# Nanobody edits against a plasmid stabilization system protein

The target is a plasmid stabilization system protein from the Patescibacteria group.

Target sequence: MIIRSHRNFKKQFDKLTKSQKNKFKERSNIFLQDEFYPTLNNHALKGEYEGCRSINIGGDLRAIYKKSSEEILFIAIGSHSSLYG

Starting nanobody, numbered sequentially along the chain: EVQLVESGGGLVKPGGSLRLSCAASGFRFRGYVMAWFRQAPGKEREFVSAISSGGSTEYADSVKGRFTISRDNAKNSLYLQMNSLRAEDTAVYYCAASLFNGLDPRDPDEYWYWGQGTLVTVSS

A model of the two together, with the target as the first chain:
């Protein structure tokens, strides 16, 4: 399983606080072991993000990804309001 | 807790060889891009080599043909075989790790975790 980041994700990630970045790093290790681990609250998205999934990083922070056959692409990261408007 | 611990550095004569190792813990090693960087006194940290989670490798032009990066996912270990060493290879060598494959492997800002470094001195 290859994991990549979209340029948009990287731009949003770089703006996060050190604490938020650390939370994502921790959650990504959980995600690698079990994509659907309960604390991730992994769920499919609709509308603008149709075909993507969301995982909880901590507090209001969410990461959005798209999965294909052998690749996972992280598309966006941010607060619920910043991601969904 | 994530740790990267380099070893294998030392003093070697020009033309000699060294093998560096990096022991990793606290993350799922197999899924990560691993890299070597180096920093000589008074210079910026520079890219040496990277190996993706899938085994694809990349080398700085200055070390291509002389250095070989490899990984052992069963031992959570990264290696750098350095042959035909030159005085300009003298530096502290750092192990680095990032989750994302397909990033610019030459950009140190793309890497999340760093070791403390191991000193390689190439001198007569």
């Amino acid at each position: 399983m290859i994991i990549r980041s979209h340029r948009n994700f990287k731009k949003q990630f770089d703006k996060l606080t050190k604490s938020q970045k650390n939370k994502f790093k921790e959650r990504s290790n959980i995600f690698l072991q079990d994509e659907f681990y309960p604390t991730l609250n992994n769920h499919a998205l609709k509308g603008e993000y149709e075909g993507c999934r969301s995982i909880n990083i901590g507090g209001d922070l969410r990461a959005i990804y798209k999965k294909s056959s052998e690749e996972i692409l992280f598309i966006a990261i941010g607060s619920h309001s910043s991601l969904y408007g | 807790e994530v740790q990267l611990v380099e070893s294998g550095g030392g003093l070697v004569k020009p033309g000699g060889s060294l093998r560096l190792s990096c022991a990793a813990s606290g993350f799922r090693f197999r899924g990560y891009v691993m890299a070597w960087f180096r920093q000589a006194p008074g210079k910026e940290r520079e890219f040496v080599s990277a190996i993706s989670s899938g085994g694809s490798t990349e080398y700085a032009d200055s070390v291509k043909g002389r250095f070989t990066i490899s990984r052992d996912n069963a031992k959570n270990s990264l290696y750098l075989q350095m042959n035909s060493l030159r005085a300009e290879d003298t530096a502290v060598y750092y192990c680095a790790a990032s989750l994302f494959n397909g990033l610019d492997p030459r950009d140190p800002d793309e890497y999340w975790y760093w070791g403390q470094g191991t000193l390689v001195t190439v001198s007569s």

All structures and binding changes here are computed predictions, not experimental observations.

## CDR3 and CDR1 against the target's helices and strand

Q: Suppose Tyr113→Ala is introduced into the binder's CDR3. What happens to binding?

A: It likely weakens sharply, so the starting design stays. Tyr113 rests against target Lys25, and alanine is probably too short to replace the ring. The mutant has no reliable pose, so its contacts are unknown.

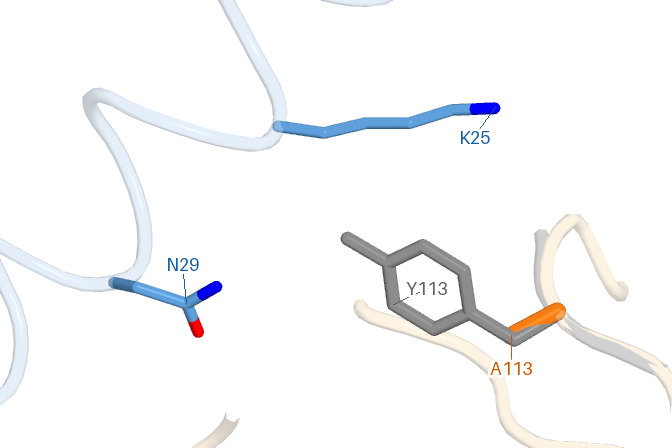
Tyr113→Ala is laid onto the earlier pose beside target Lys25 and Asn29, with the old side chain gray, the new one orange and target residues blue. Each close-up shows one of several predicted models, with close polar atoms joined by dashes; the text follows the consensus of the predictions, so the two can differ.

Q: Is Gly31→Tyr in CDR1 bad news for binding?

A: No, good news: predicted binding rises greatly, and this becomes the best design so far. Glycine makes no lasting contact, whereas tyrosine lies against target Met1, Ile3 and Leu32. The ring plausibly covers a hydrophobic patch between strand and helix. Binder Leu103 also gains contact with target Lys10.

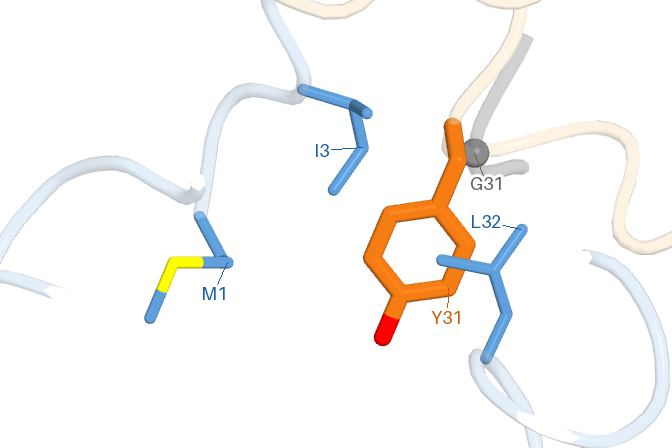
Gly31→Tyr is shown with target Met1, Ile3 and Leu32.

Q: Does Asn101→Gly with Arg106→Glu, both in CDR3, represent an improvement?

A: No, it is a large predicted regression. Asn101 touches target Ile2 and hydrogen-bonds to the backbone of target Ile3, and glycine keeps none of this. Position 106 has no steady contact before or after. A floppier loop may let go of the strand, though the charge reversal could also matter.

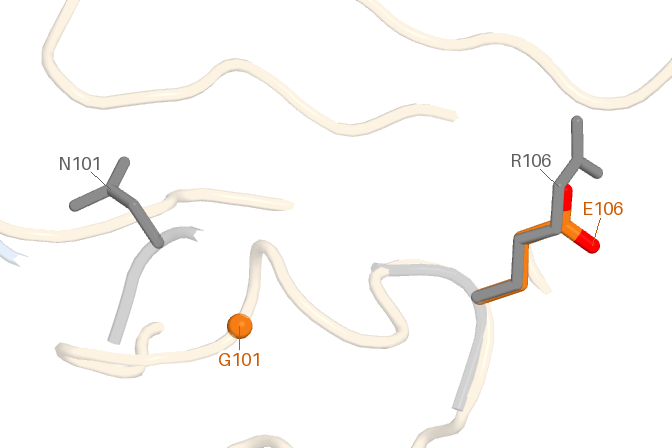
Asn101→Gly and Arg106→Glu are shown with the old binder laid onto the new pose and no target residue near enough to draw.

Q: With Tyr31→Trp and Trp112→Asp, would the binder lose grip?

A: Yes, its modelled grip loosens greatly, and no dependable pose emerges. Trp112 in CDR3 normally leans on target Phe24 and Lys25, a surface that a short, charged aspartate probably covers poorly. The larger ring at 31 may also fit its hydrophobic patch less well.

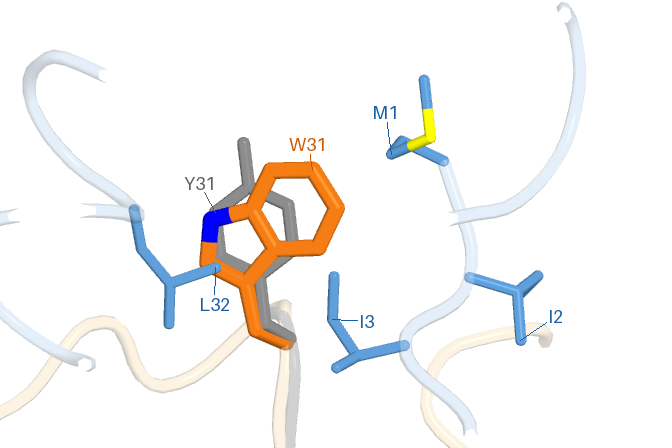
Tyr31→Trp is laid onto the earlier pose beside target Met1, Ile2, Ile3 and Leu32.

## The pocket around binder position 100

Q: Suppose Phe100→Tyr and Tyr113→His are introduced in CDR3. What happens?

A: Binding probably becomes much weaker, and the mutant cannot be placed with confidence. Phe100 nestles among target Ile3, Arg4, Ser5, Phe9, Phe24 and Phe74. An added hydroxyl may be costly to bury there, but histidine may also disturb position 113's contact with target Lys25.

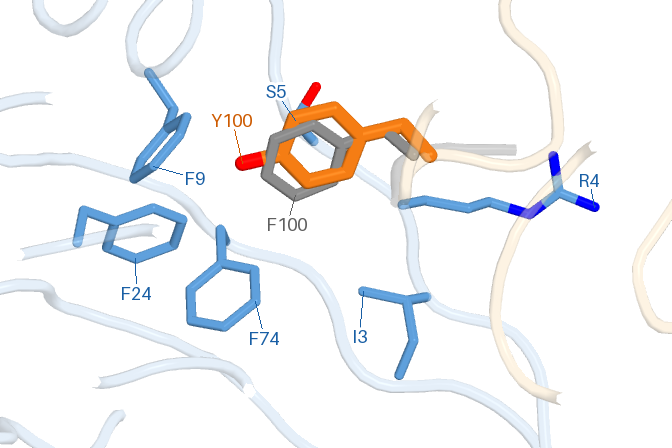
Phe100→Tyr is shown among target Ile3, Arg4, Ser5, Phe9, Phe24 and Phe74.

Q: Is Phe100→Arg with Trp112→Asp bad news for binding?

A: Yes, predicted binding suffers badly, and the pose is uncertain. Both original rings touch target Phe24, and both give way to charged groups. Such groups are costly to pull out of water, a likely explanation, although neither edit can be blamed alone.

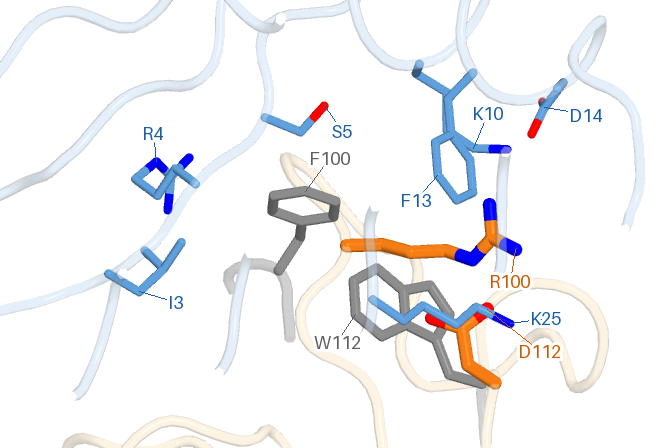
Phe100→Arg and Trp112→Asp are laid onto the earlier pose near target Ile3, Arg4, Ser5, Lys10, Phe13, Asp14 and Lys25.

Q: Does Phe100→Leu alone represent an improvement?

A: No, it is a large computed regression. Leucine still reaches target Ser5 and Phe9 but loses Ile3, Arg4, Phe24 and Phe74. A contact gained between binder Leu99 and target Leu32 does not compensate. The pocket seems to need a ring's size and shape as well as its hydrophobicity.

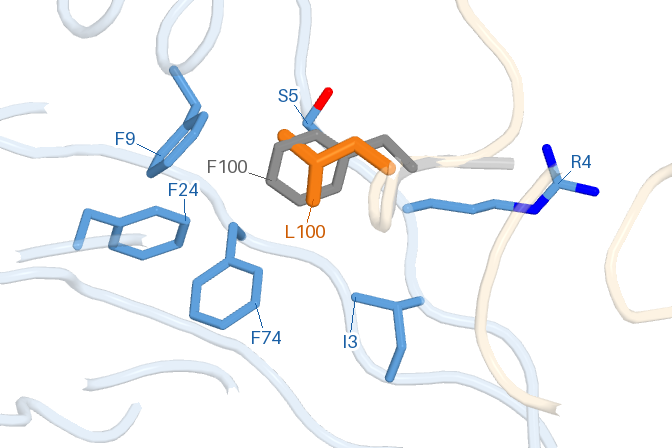
Phe100→Leu is shown among target Ile3, Arg4, Ser5, Phe9, Phe24 and Phe74.

## Along the target's N-terminal strand

Q: With Ser53→Ile in CDR2, would the binder lose grip?

A: Yes, its grip is expected to loosen. Serine only grazes target Ile2, and isoleucine settles against it, but binder Tyr31 loses contact with target Ile3. The branched side chain may gain its contact at the expense of a more useful one.

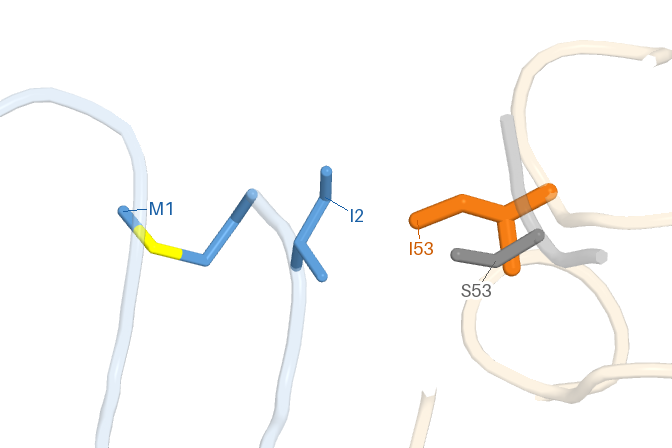
Ser53→Ile is shown beside target Met1 and Ile2.

Q: Suppose Tyr31→Met and Asn101→Trp are introduced. What happens?

A: Binding likely falls steeply. Methionine keeps target Leu32 but loses Met1 and Ile3. Tryptophan merely brushes target Ile3 and Arg4, without asparagine's hydrogen bonds. CDR3 appears to shift, with binder Leu103 moving from target Lys10 to Arg7. Either edit could weaken the hold on the strand.

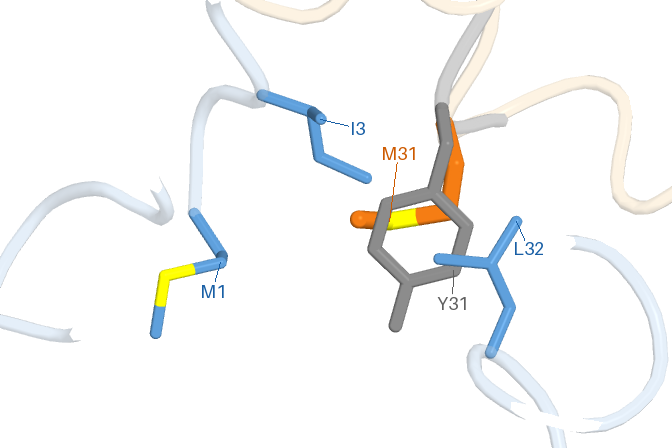
Tyr31→Met is shown with target Met1, Ile3 and Leu32.

Q: Is Phe100→Asp bad news for binding?

A: Yes, modelled binding suffers greatly. Aspartate gives up the ring's pocket contacts and only skims target Ile3, probably because its charge is unwelcome among phenylalanines. Binder Asn101 also rearranges, trading its hydrogen bonds with target Ile3 for bonding to target Ser5.

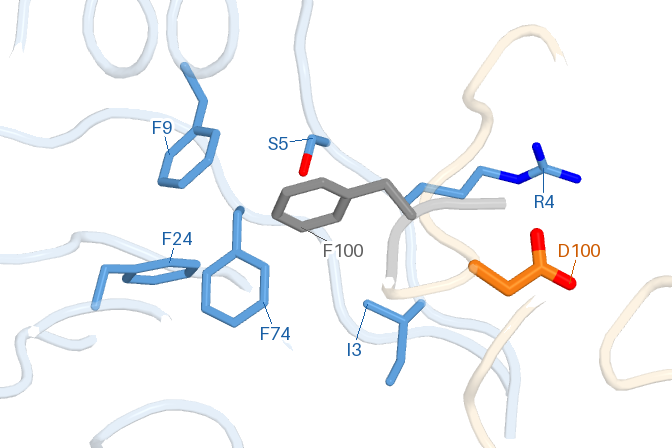
Phe100→Asp is shown with target Ile3, Arg4, Ser5, Phe9, Phe24 and Phe74.

## CDR1 and the aromatic pocket

Q: Does Arg28→Pro in CDR1 represent an improvement?

A: Yes, a predicted improvement, and Pro28 joins Tyr31 in the best design so far. Arginine lies against target Leu32 and Gln33, while proline meets Asn29 and Leu32. Binder Leu99 gains contact with target Leu32, and binder Tyr113 now hydrogen-bonds to target Asn29. The compact, rigid proline may help seat the loop against this helix.

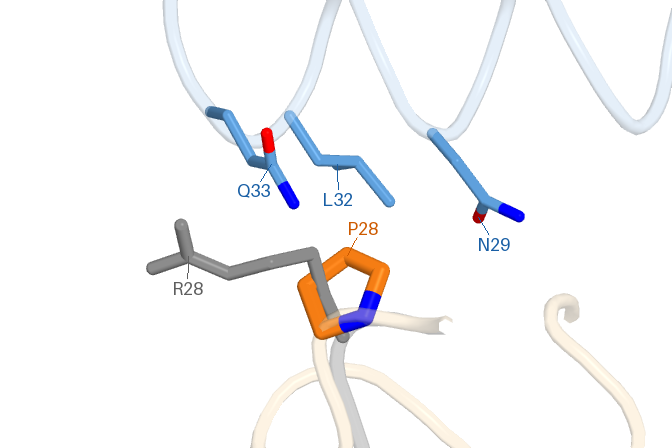
Arg28→Pro is shown beside target Asn29, Leu32 and Gln33.

Q: If Phe100→Leu were made with Pro28 in place, would the binder lose grip?

A: Yes, its computed grip again loosens greatly. Of the ring's partners, leucine retains only target Ser5 and Phe9, and the hydrogen bond from binder Tyr113 to target Asn29 disappears. Pro28 does not seem to offset an underfilled pocket.

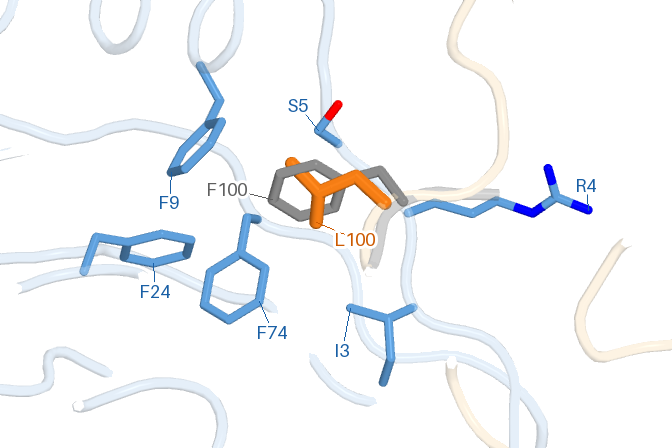
Phe100→Leu is shown with target Ile3, Arg4, Ser5, Phe9, Phe24 and Phe74.

Q: Suppose Tyr31→Ile is introduced. What happens?

A: Binding probably weakens. Isoleucine keeps target Ile3 and Leu32 but misses Met1, and binder Leu99 loses target Leu32. The shorter side chain apparently cannot span the whole patch.

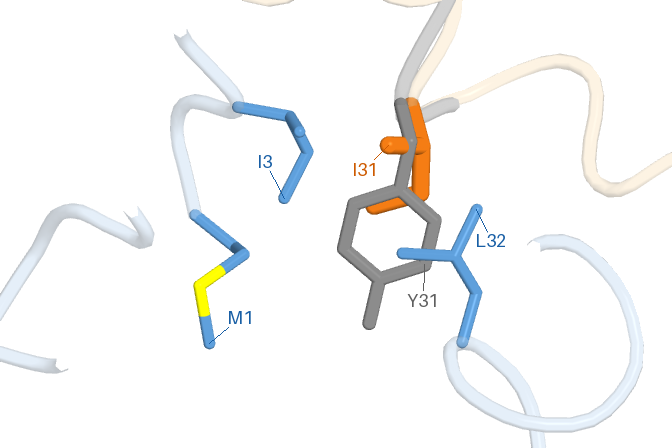
Tyr31→Ile is shown with target Met1, Ile3 and Leu32.

## The target's strand from Ile2 to Ser5

Q: Is Asn101→Glu bad news for binding?

A: No, the prediction is neutral, and the edit is not kept. Glutamate preserves the contact with target Ile2 and the backbone pairing with Ile3. It reaches target Arg4 but drops asparagine's additional hydrogen bond to Ile3, while binder Leu103 loses target Lys10. The backbone pairing may be what matters most here.

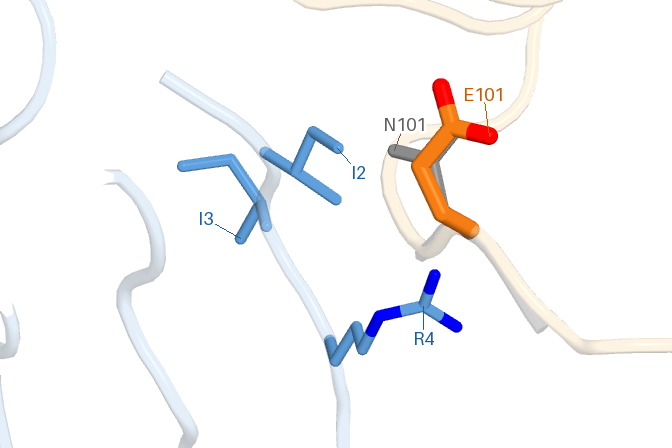
Asn101→Glu is shown beside target Ile2, Ile3 and Arg4.

Q: Does Gly54→Leu in CDR2 with Asn101→Gln represent an improvement?

A: No, predicted binding is about the same, and neither edit is kept. Leucine rests on target Ile2, which glycine hardly reaches. Glutamine, like glutamate, keeps the backbone pairing, adds target Arg4 and loses the additional hydrogen bond. Gains and losses may cancel.

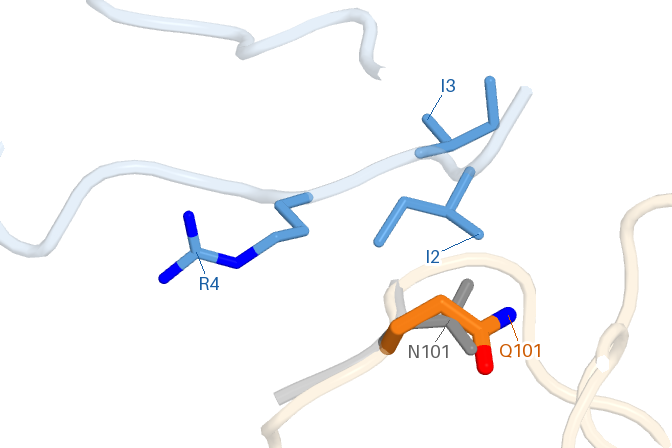
Asn101→Gln is shown beside target Ile2, Ile3 and Arg4.

Q: With Ser98→Met and Gly102→Asn in CDR3, would the binder lose grip?

A: No, its predicted grip tightens, and both edits are kept. Glycine only grazes target Arg4, whereas asparagine lies against it and hydrogen-bonds to the backbone of target Ser5. Binder Pro28 also gains target Gln33. A longer hold on the strand is a plausible reason. Position 98 makes no steady target contact in either form, but methionine could help shape the loop, so the credit cannot be assigned.

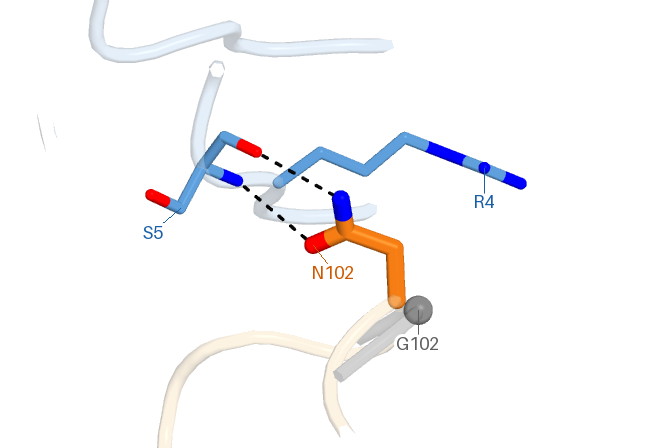
Gly102→Asn is shown beside target Arg4 and Ser5.

## The whole interface

The best design overall carries Arg28→Pro, Gly31→Tyr, Ser98→Met and Gly102→Asn. It is predicted to bind far better than the start, with a confidently modelled interface.

Final sequence: EVQLVESGGGLVKPGGSLRLSCAASGFPFRYYVMAWFRQAPGKEREFVSAISSGGSTEYADSVKGRFTISRDNAKNSLYLQMNSLRAEDTAVYYCAAMLFNNLDPRDPDEYWYWGQGTLVTVSS

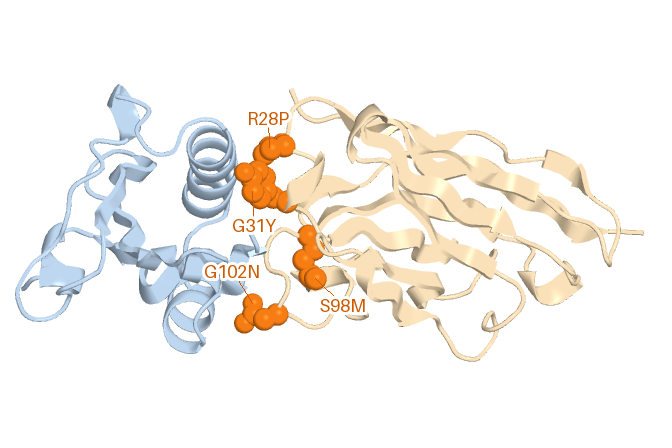
The final complex has the target in pale blue, the binder in pale orange and side chains that differ from the start as orange spheres.

The predictions favor phenylalanine at binder position 100 to fill the target's aromatic pocket, and tyrosine at 31 to span target Met1, Ile3 and Leu32. At 28, they prefer compact proline to arginine against the helix.

Along the strand, they favor a residue at binder position 101 that preserves backbone pairing with target Ile3, as asparagine, glutamate and glutamine do. Binder Asn102, tested only alongside Met98, extends the hydrogen bonding to target Ser5.

The favored design also retains Trp112 against target Phe13, Phe24 and Lys25, Tyr113 hydrogen-bonded to target Asn29, and Glu110 in a salt bridge with target Lys10.

The predictions argue against leucine or aspartate at binder position 100, alanine at 113, and isoleucine at 31 or 53. Tyrosine or arginine at 100, glycine or tryptophan at 101, and aspartate at 112 also look risky, though each appears only alongside another edit.